Engineer: The target is a DUF3168 domain-containing protein from an unclassified Helicobacter: MRISKLIQKFESIFKTLTPLSSPSLTQKGKYYVLEGVSKGQNQTFEADFKVLIAFNSLNKDMAAGLENLDLILQEIQNAQAPDSQTRIIFESLKLSSIHEGLFVYAIDLKMRIAQ

The starting design is a 93-residue minibinder: EERLIVEFELRSLDPDESPSAWRELARMAGGRASIEIDPRKNEPVIRAKFSAPGVSEALRAILALLEIVLRFFDGWRVRFRVVDERERRRRRR

Predicted structure:
């Protein structure tokens, strides 16, 4: 399997996420970052993705940001076994940062693909 | 304009992995890589740092290195991180 297909597979599962274009978030949105890849000797690939949900600290924008977080969590729950070879594993959710009025929640996921 | 540092770490899951595969990867990382033994786990590790002008360029470089890893290694784990050089020091202990 080519490594670029791991990203394509992830994007096919989570169509509302945008790849992060800067290490510092300056705009609200829903993003993903590939943080690692491993391959077991049994041909199992595992990709480490981080999903970032960013919203402003203003009251009105915070409600919309939390709704986006709820929708992403529901997508993750629904996507745990998207096909016979693929598993999405939820690992954690945390508030990652508050920077310049931007709240950023981070969700750690693993995407495991069997031979 | 943006100065990004890519931190790349490769570990082999195969204890019989060829030393030549490790040297080839270090050579392709342009001399910025090191091969070392992790004293906590007693296993060989390649660590490399390099700069990139943006996130797209950093990801492209990471993917190129991963394609090389696929060619020379059978079981492996790669971690990578992209850090803005101007914004912060990391590690605090």
């Amino acid at each position: 399997m080519r490594i670029s297909k791991l990203i394509q597979k992830f994007e096919s599962i989570f169509k509302t996420l945008t790849p992060l274009s800067s290490p510092s978030l300056t705009q609200k949105g829903k993003y993903y970052v590939l943080e690692g890849v491993s391959k077991g000797q049994n041909q199992t690939f595992e990709a480490d993705f981080k999903v970032l949900i960013a919203f402003n600290s203003l009251n009105k924008d915070m409600a919309a940001g939390l709704e986006n977080l709820d929708l992403i969590l529901q997508e993750i729950q629904n996507a745990q076994a998207p096909d016979s070879q693929t598993r999405i594993i939820f690992e954690s959710l945390k508030l990652s940062s508050i920077h310049e009025g931007l709240f950023v929640y981070a969700i750690d996921l693993k995407m495991r693909i069997a031979q | 304009e943006e100065r990004l540092i890519v931190e790349f770490e490769l570990r082999s899951l195969d204890p019989d992995e060829s030393p030549s595969a490790w040297r080839e990867l270090a050579r392709m990382a342009g001399g910025r890589a090191s091969i070392e033994i992790d004293p906590r786990k007693n296993e060989p590790v390649i660590r490399a740092k390099f700069s990139a002008p943006g996130v797209s360029e950093a990801l492209r470089a990471i993917l190129a290195l991963l394609e090389i890893v696929l060619r020379f290694f059978d079981g492996w784990r790669v971690r990578f991180r992209v850090v803005d050089e101007r914004e912060r020091r990391r590690r605090r202990r």

Where do they meet?

Analyst: The binder's fourth strand pairs with the target strand running through E35, V37 and K39. Its second helix lies against target I3 and F45 and reaches the loop at S21 to P23. All structures and binding effects here are computed estimates, untested by experiment. Each trial mutates the binder and is compared with the reference, the best design so far.

Engineer: Binder L70, in the second helix, packs on target I3 and F45. Does L70D bring about stronger predicted binding?

Analyst: Yes, and it becomes the reference. D70 gives up F45, keeps I3 and forms a salt bridge with target K39. Binder E67 now also rests on I3 and hydrogen-bonds to the backbone of I3 and S4. Pairing a carboxylate with the lysine probably outweighs the lost hydrophobic contact.

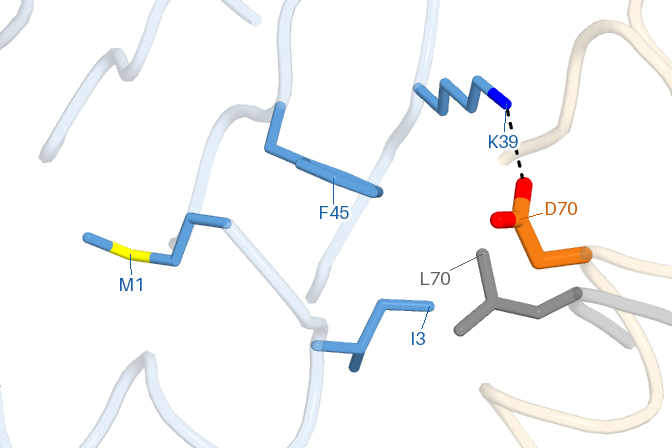
L70D near target I3, K39 and F45, with the old side chain gray, the new one orange and target residues blue. These views use one predicted model apiece and draw its polar contacts as dashes; the description keeps to bonds found in a majority of the models.

Engineer: L25, in the first helix, has no steady target contact. Might the L25Q variant be expected to bind more poorly?

Analyst: No; binding should be similar. Glutamine makes no lasting contact either, which likely explains it. The reference stays.

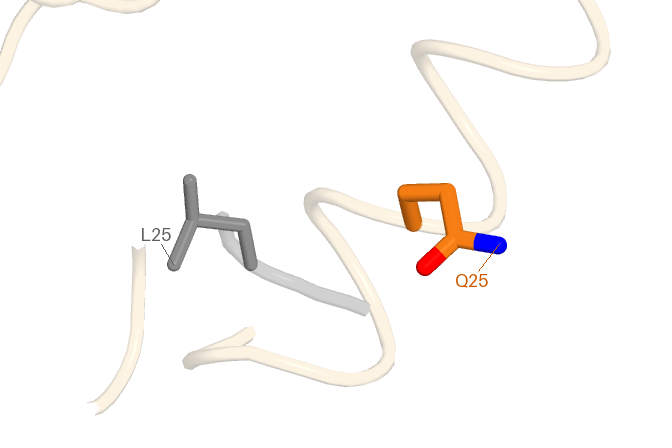
L25Q, with the old binder laid onto the new pose and no target residue close enough to draw.

Engineer: E67 has those contacts with target I3 and S4. F80, in the fourth strand, packs on target L34, E35 and G36 and pairs backbones with E35. Explain what E67D with F80M does.

Analyst: The pair impairs predicted binding and is dropped. D67 still hydrogen-bonds to I3 and S4, and M80 keeps the ring's partners, but binder L66 loses target V37. This trial alone cannot assign the blame.

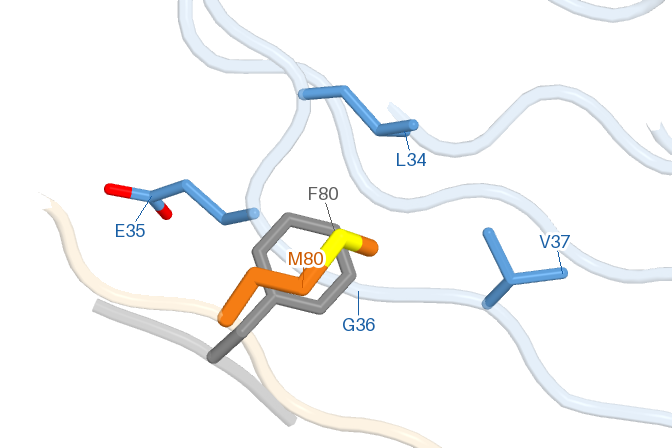
F80M beside target L34, E35, G36 and V37.

Engineer: Evaluate E67N, which swaps the glutamate at target I3 and S4 for a shorter, neutral amide: better binder, worse binder, or equivalent?

Analyst: About equivalent in the prediction, so the reference stands. N67 only grazes I3 and the hydrogen bonds disappear, which suggests they are dispensable.

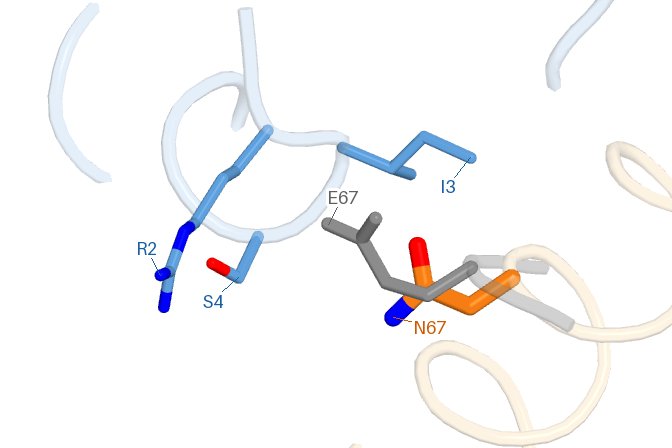
E67N near target R2, I3 and S4.

Engineer: L66, in the second helix, packs on target I3 and V37, next to E67 at I3 and S4. Is L66V with E67I bad news for binding?

Analyst: Yes, predicted binding suffers, and neither is kept. V66 reaches only I3, and I67 has no stable contact. Binder D70 also loses its packing on I3 and K39, and binder W76 loses F45. Two beta-branched residues may sit awkwardly in the helix, though their effects are not separated.

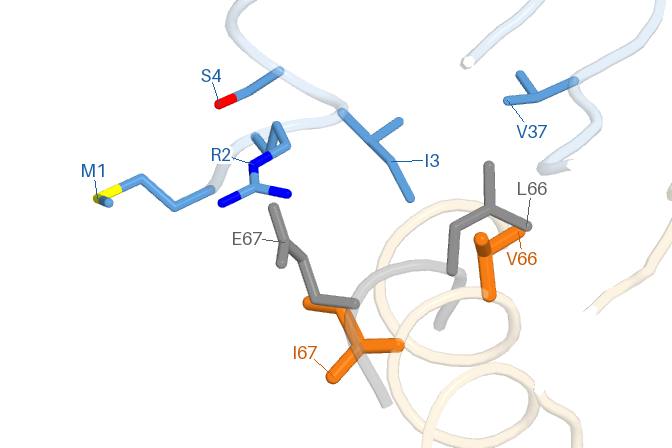
L66V and E67I near target R2, I3, S4 and V37.

Engineer: L59, in the second helix, touches target I7, and R77, in the fourth strand, touches S38. If I introduce L59M and R77N, does binding go down?

Analyst: No, it is predicted to hold steady, and the reference is unchanged. M59 adds target V33 and L34 to I7, while N77 still meets S38. The wider contact brings no evident net gain.

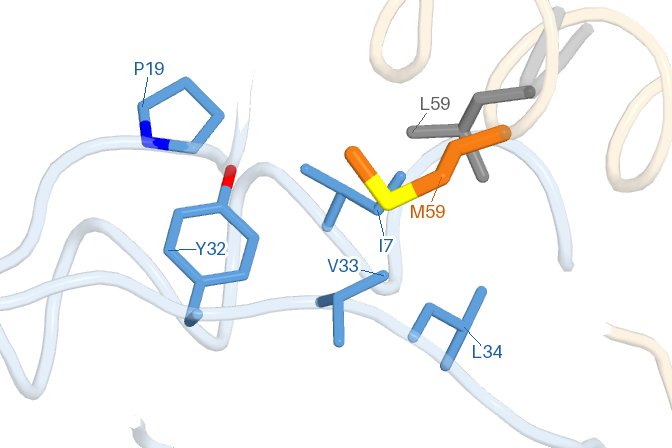
L59M among target I7, V33 and L34.

Engineer: V55, in the second helix, packs on target S21 and S22. W76, in the fourth strand, packs on I3, V37, S38, K39 and F45 and pairs backbones with K39. Does V55Q with W76E strengthen binding?

Analyst: No, predicted binding weakens sharply, and the pair is discarded. The variant has no reliable placement on the target, so its contacts cannot be read. Losing the broad tryptophan ring is a plausible cause, but V55 changes too.

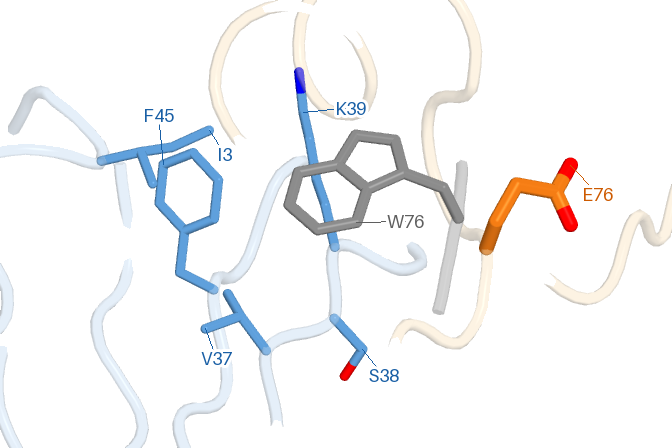
W76E near target I3, V37, K39 and F45, with the variant laid onto the earlier design's pose.

Engineer: Might W76E alone, replacing that ring against target I3, V37 and F45, be expected to bind more poorly?

Analyst: Yes, far poorer binding is expected, so W76 stays. Again the complex has no convincing arrangement. This mutation is enough to do the damage, probably because a charged glutamate cannot cover the hydrophobic patch as the ring does, even with K39 nearby.

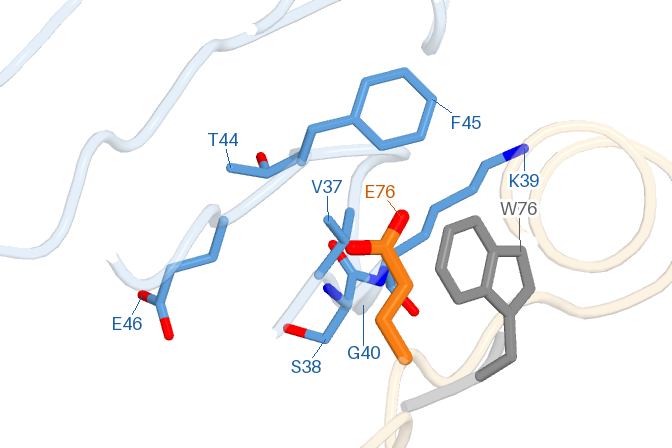
W76E near target V37, S38, K39 and F45, with the variant laid onto the earlier design's pose.

Engineer: V78, in the fourth strand, shares a backbone hydrogen bond with target V37. Explain what V78T does.

Analyst: It leaves predicted binding about unchanged and is not adopted. T78 keeps the pairing and adds a hydrogen bond to the V37 backbone, while binder F80 gains contact with V37. The main-chain pairing, available to either residue, may be what counts here.

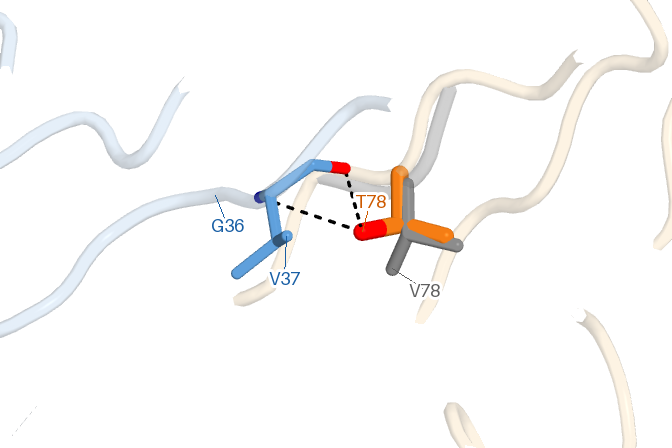
V78T beside target G36 and V37.

Engineer: Evaluate E67D by itself, shortening the glutamate that bonds to target I3 and S4: better, worse or equivalent?

Analyst: Equivalent as modelled, so E67 remains. D67 trades those contacts for a salt bridge with target R2. That points to F80M, or the combination, as the cause of the earlier E67D and F80M loss.

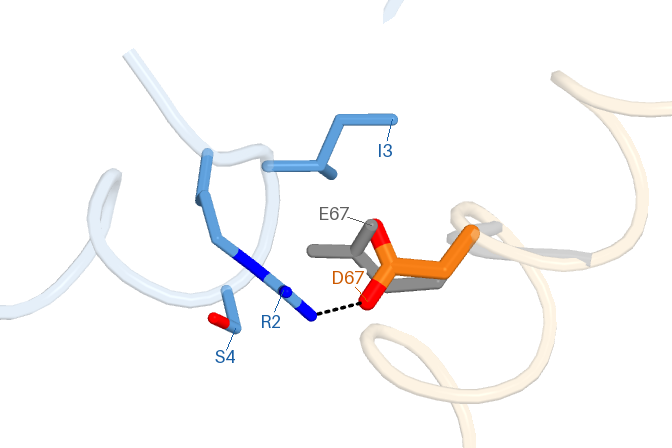
E67D near target R2, I3 and S4.

Engineer: Is E67L, a hydrophobic replacement for that glutamate at target I3 and S4, bad news?

Analyst: Yes, computed binding suffers, and it is set aside. L67 packs on I3 without hydrogen bonds. Asparagine loses those harmlessly, so the likelier problem is a bulky nonpolar group by the polar start of the target helix.

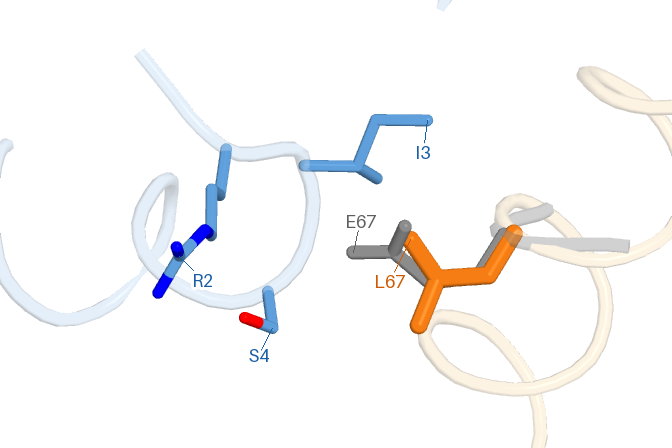
E67L near target R2, I3 and S4.

Engineer: F80 lies over target L34, E35 and G36. If I add a hydroxyl with F80Y, does binding go down?

Analyst: Yes, it is predicted to drop, so F80 stays. Y80 keeps the strand pairing and gains a hydrogen bond to the L34 backbone, but leaves G36. Glycine offers a flat surface for a ring, and accommodating the hydroxyl may spoil that fit.

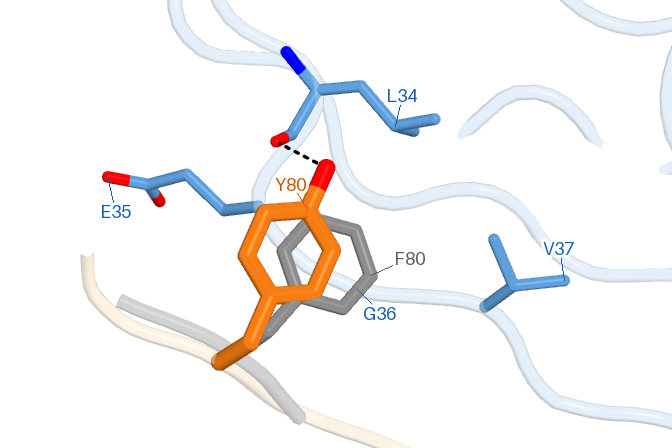
F80Y beside target L34, E35 and G36.

Engineer: Does E67P, which removes the carboxylate bonded to target I3 and S4, give stronger binding?

Analyst: No; predicted binding roughly matches the reference, which stands. P67 only brushes I3, and binder D70 loses its packing there. Proline usually strains a helix, and the contacts don't explain why it is tolerated.

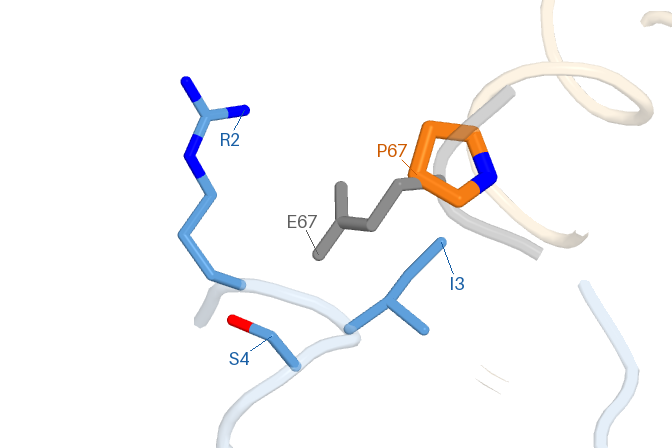
E67P near target R2, I3 and S4.

Engineer: D70 touches target I3 and forms a salt bridge with K39, while F80 covers L34 to G36. Might D70S with F80L be expected to bind more poorly?

Analyst: Yes, poorer binding is expected, and both are dropped. S70 has no salt bridge and scarcely reaches I3 or K39. L80 keeps L34 and E35 but loses G36. Either loss could be responsible.

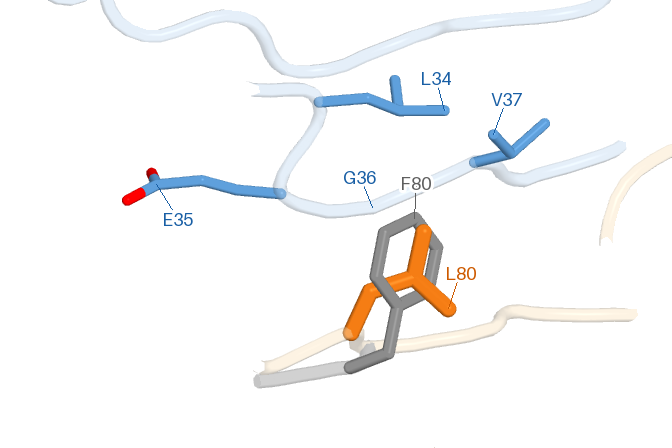
F80L beside target L34, E35 and G36.

Engineer: V55 rests on target S21 and S22. Explain what V55M does.

Analyst: It enhances predicted binding and becomes the reference. M55 keeps both serines and adds L20 and P23. The longer, flexible side chain probably settles along the loop and reaches nonpolar surface that valine cannot.

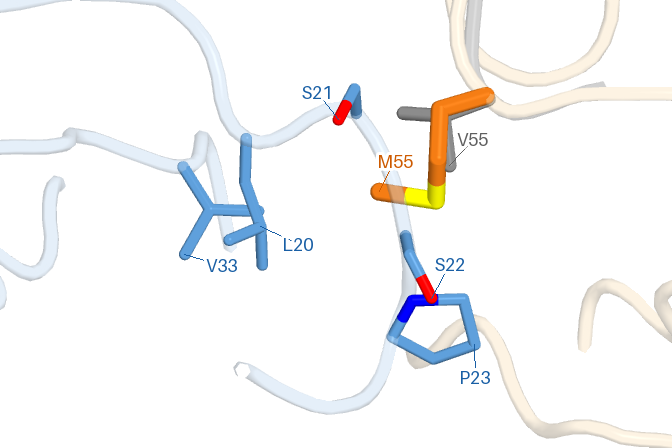
V55M against target L20, S21, S22 and P23.

Engineer: Binder G54 and G75 both sit in loops. G54 has no lasting target contact, and G75 just skims K39. Evaluate G54D with G75E: better, worse or equivalent?

Analyst: A better binder by prediction, and both enter the reference. E75 packs on target G40, while D54 stays out of steady contact. The new packing, added negative charge near K39 or less flexible loops could help, but neither mutation can be credited alone.

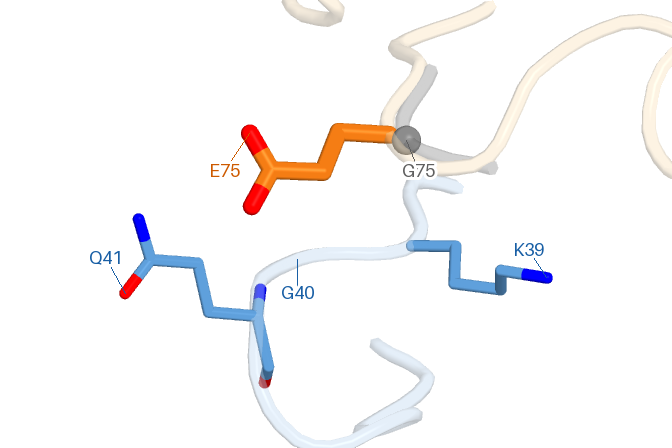
G75E near target K39, G40 and Q41.

Engineer: F72, in the second helix, has no regular contact with the target. Is F72L bad news?

Analyst: No, it is predicted to be neutral and is not kept. Leucine likewise stays off the interface, which is the likely reason.

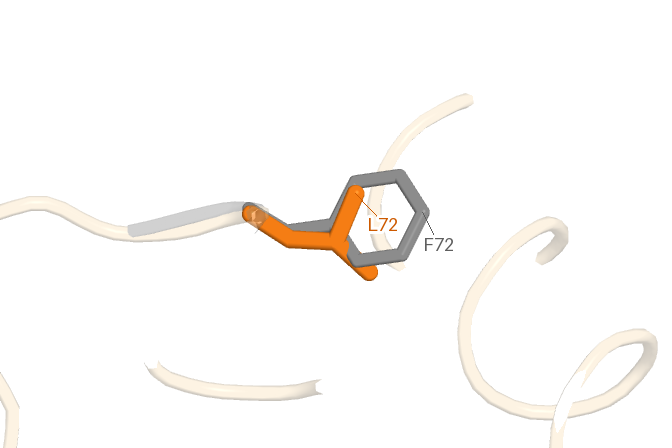
F72L, with no target residue near enough to draw.

Engineer: Which design comes out best?

Analyst: The one carrying G54D, V55M, L70D and G75E. It is predicted to bind far better than the start, with a confidently modelled interface. Its sequence is: EERLIVEFELRSLDPDESPSAWRELARMAGGRASIEIDPRKNEPVIRAKFSAPDMSEALRAILALLEIVDRFFDEWRVRFRVVDERERRRRRR

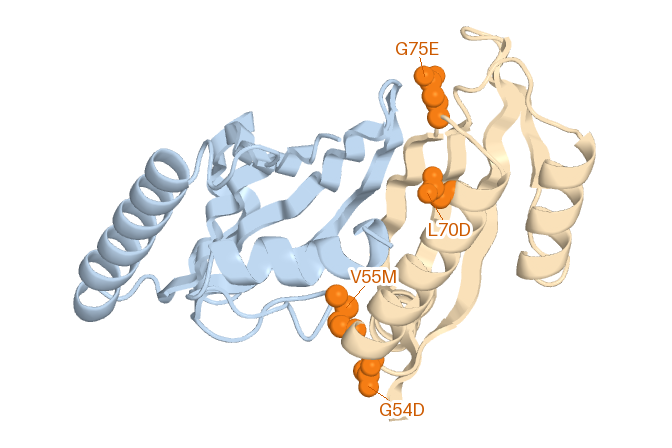
The final complex, with the target pale blue, the binder pale orange and side chains that differ from the start as orange spheres.

Engineer: What does this target want from a binder?

Analyst: The predictions favor a strand whose backbone pairs with target E35, V37 and K39, with tryptophan at binder position 76 covering I3, V37 and F45. They favor phenylalanine at 80 over L34 to G36: tyrosine fares worse, as do the double mutants containing methionine or leucine there.

On the helix, they favor aspartate at 70 for target K39 and methionine at 55 for the L20 to P23 loop. Binder L66 on I3 and V37 appears worth keeping, though it is never changed alone. D54 and E75 are supported as a pair.

Position 67 accepts glutamate, aspartate, asparagine or even proline, but the predictions argue against leucine and perhaps isoleucine. Extra contacts at 59 and 78 bring no clear gain, and the added hydrogen bond at 80 comes with a loss. Above all, they warn against replacing W76 with an acidic side chain.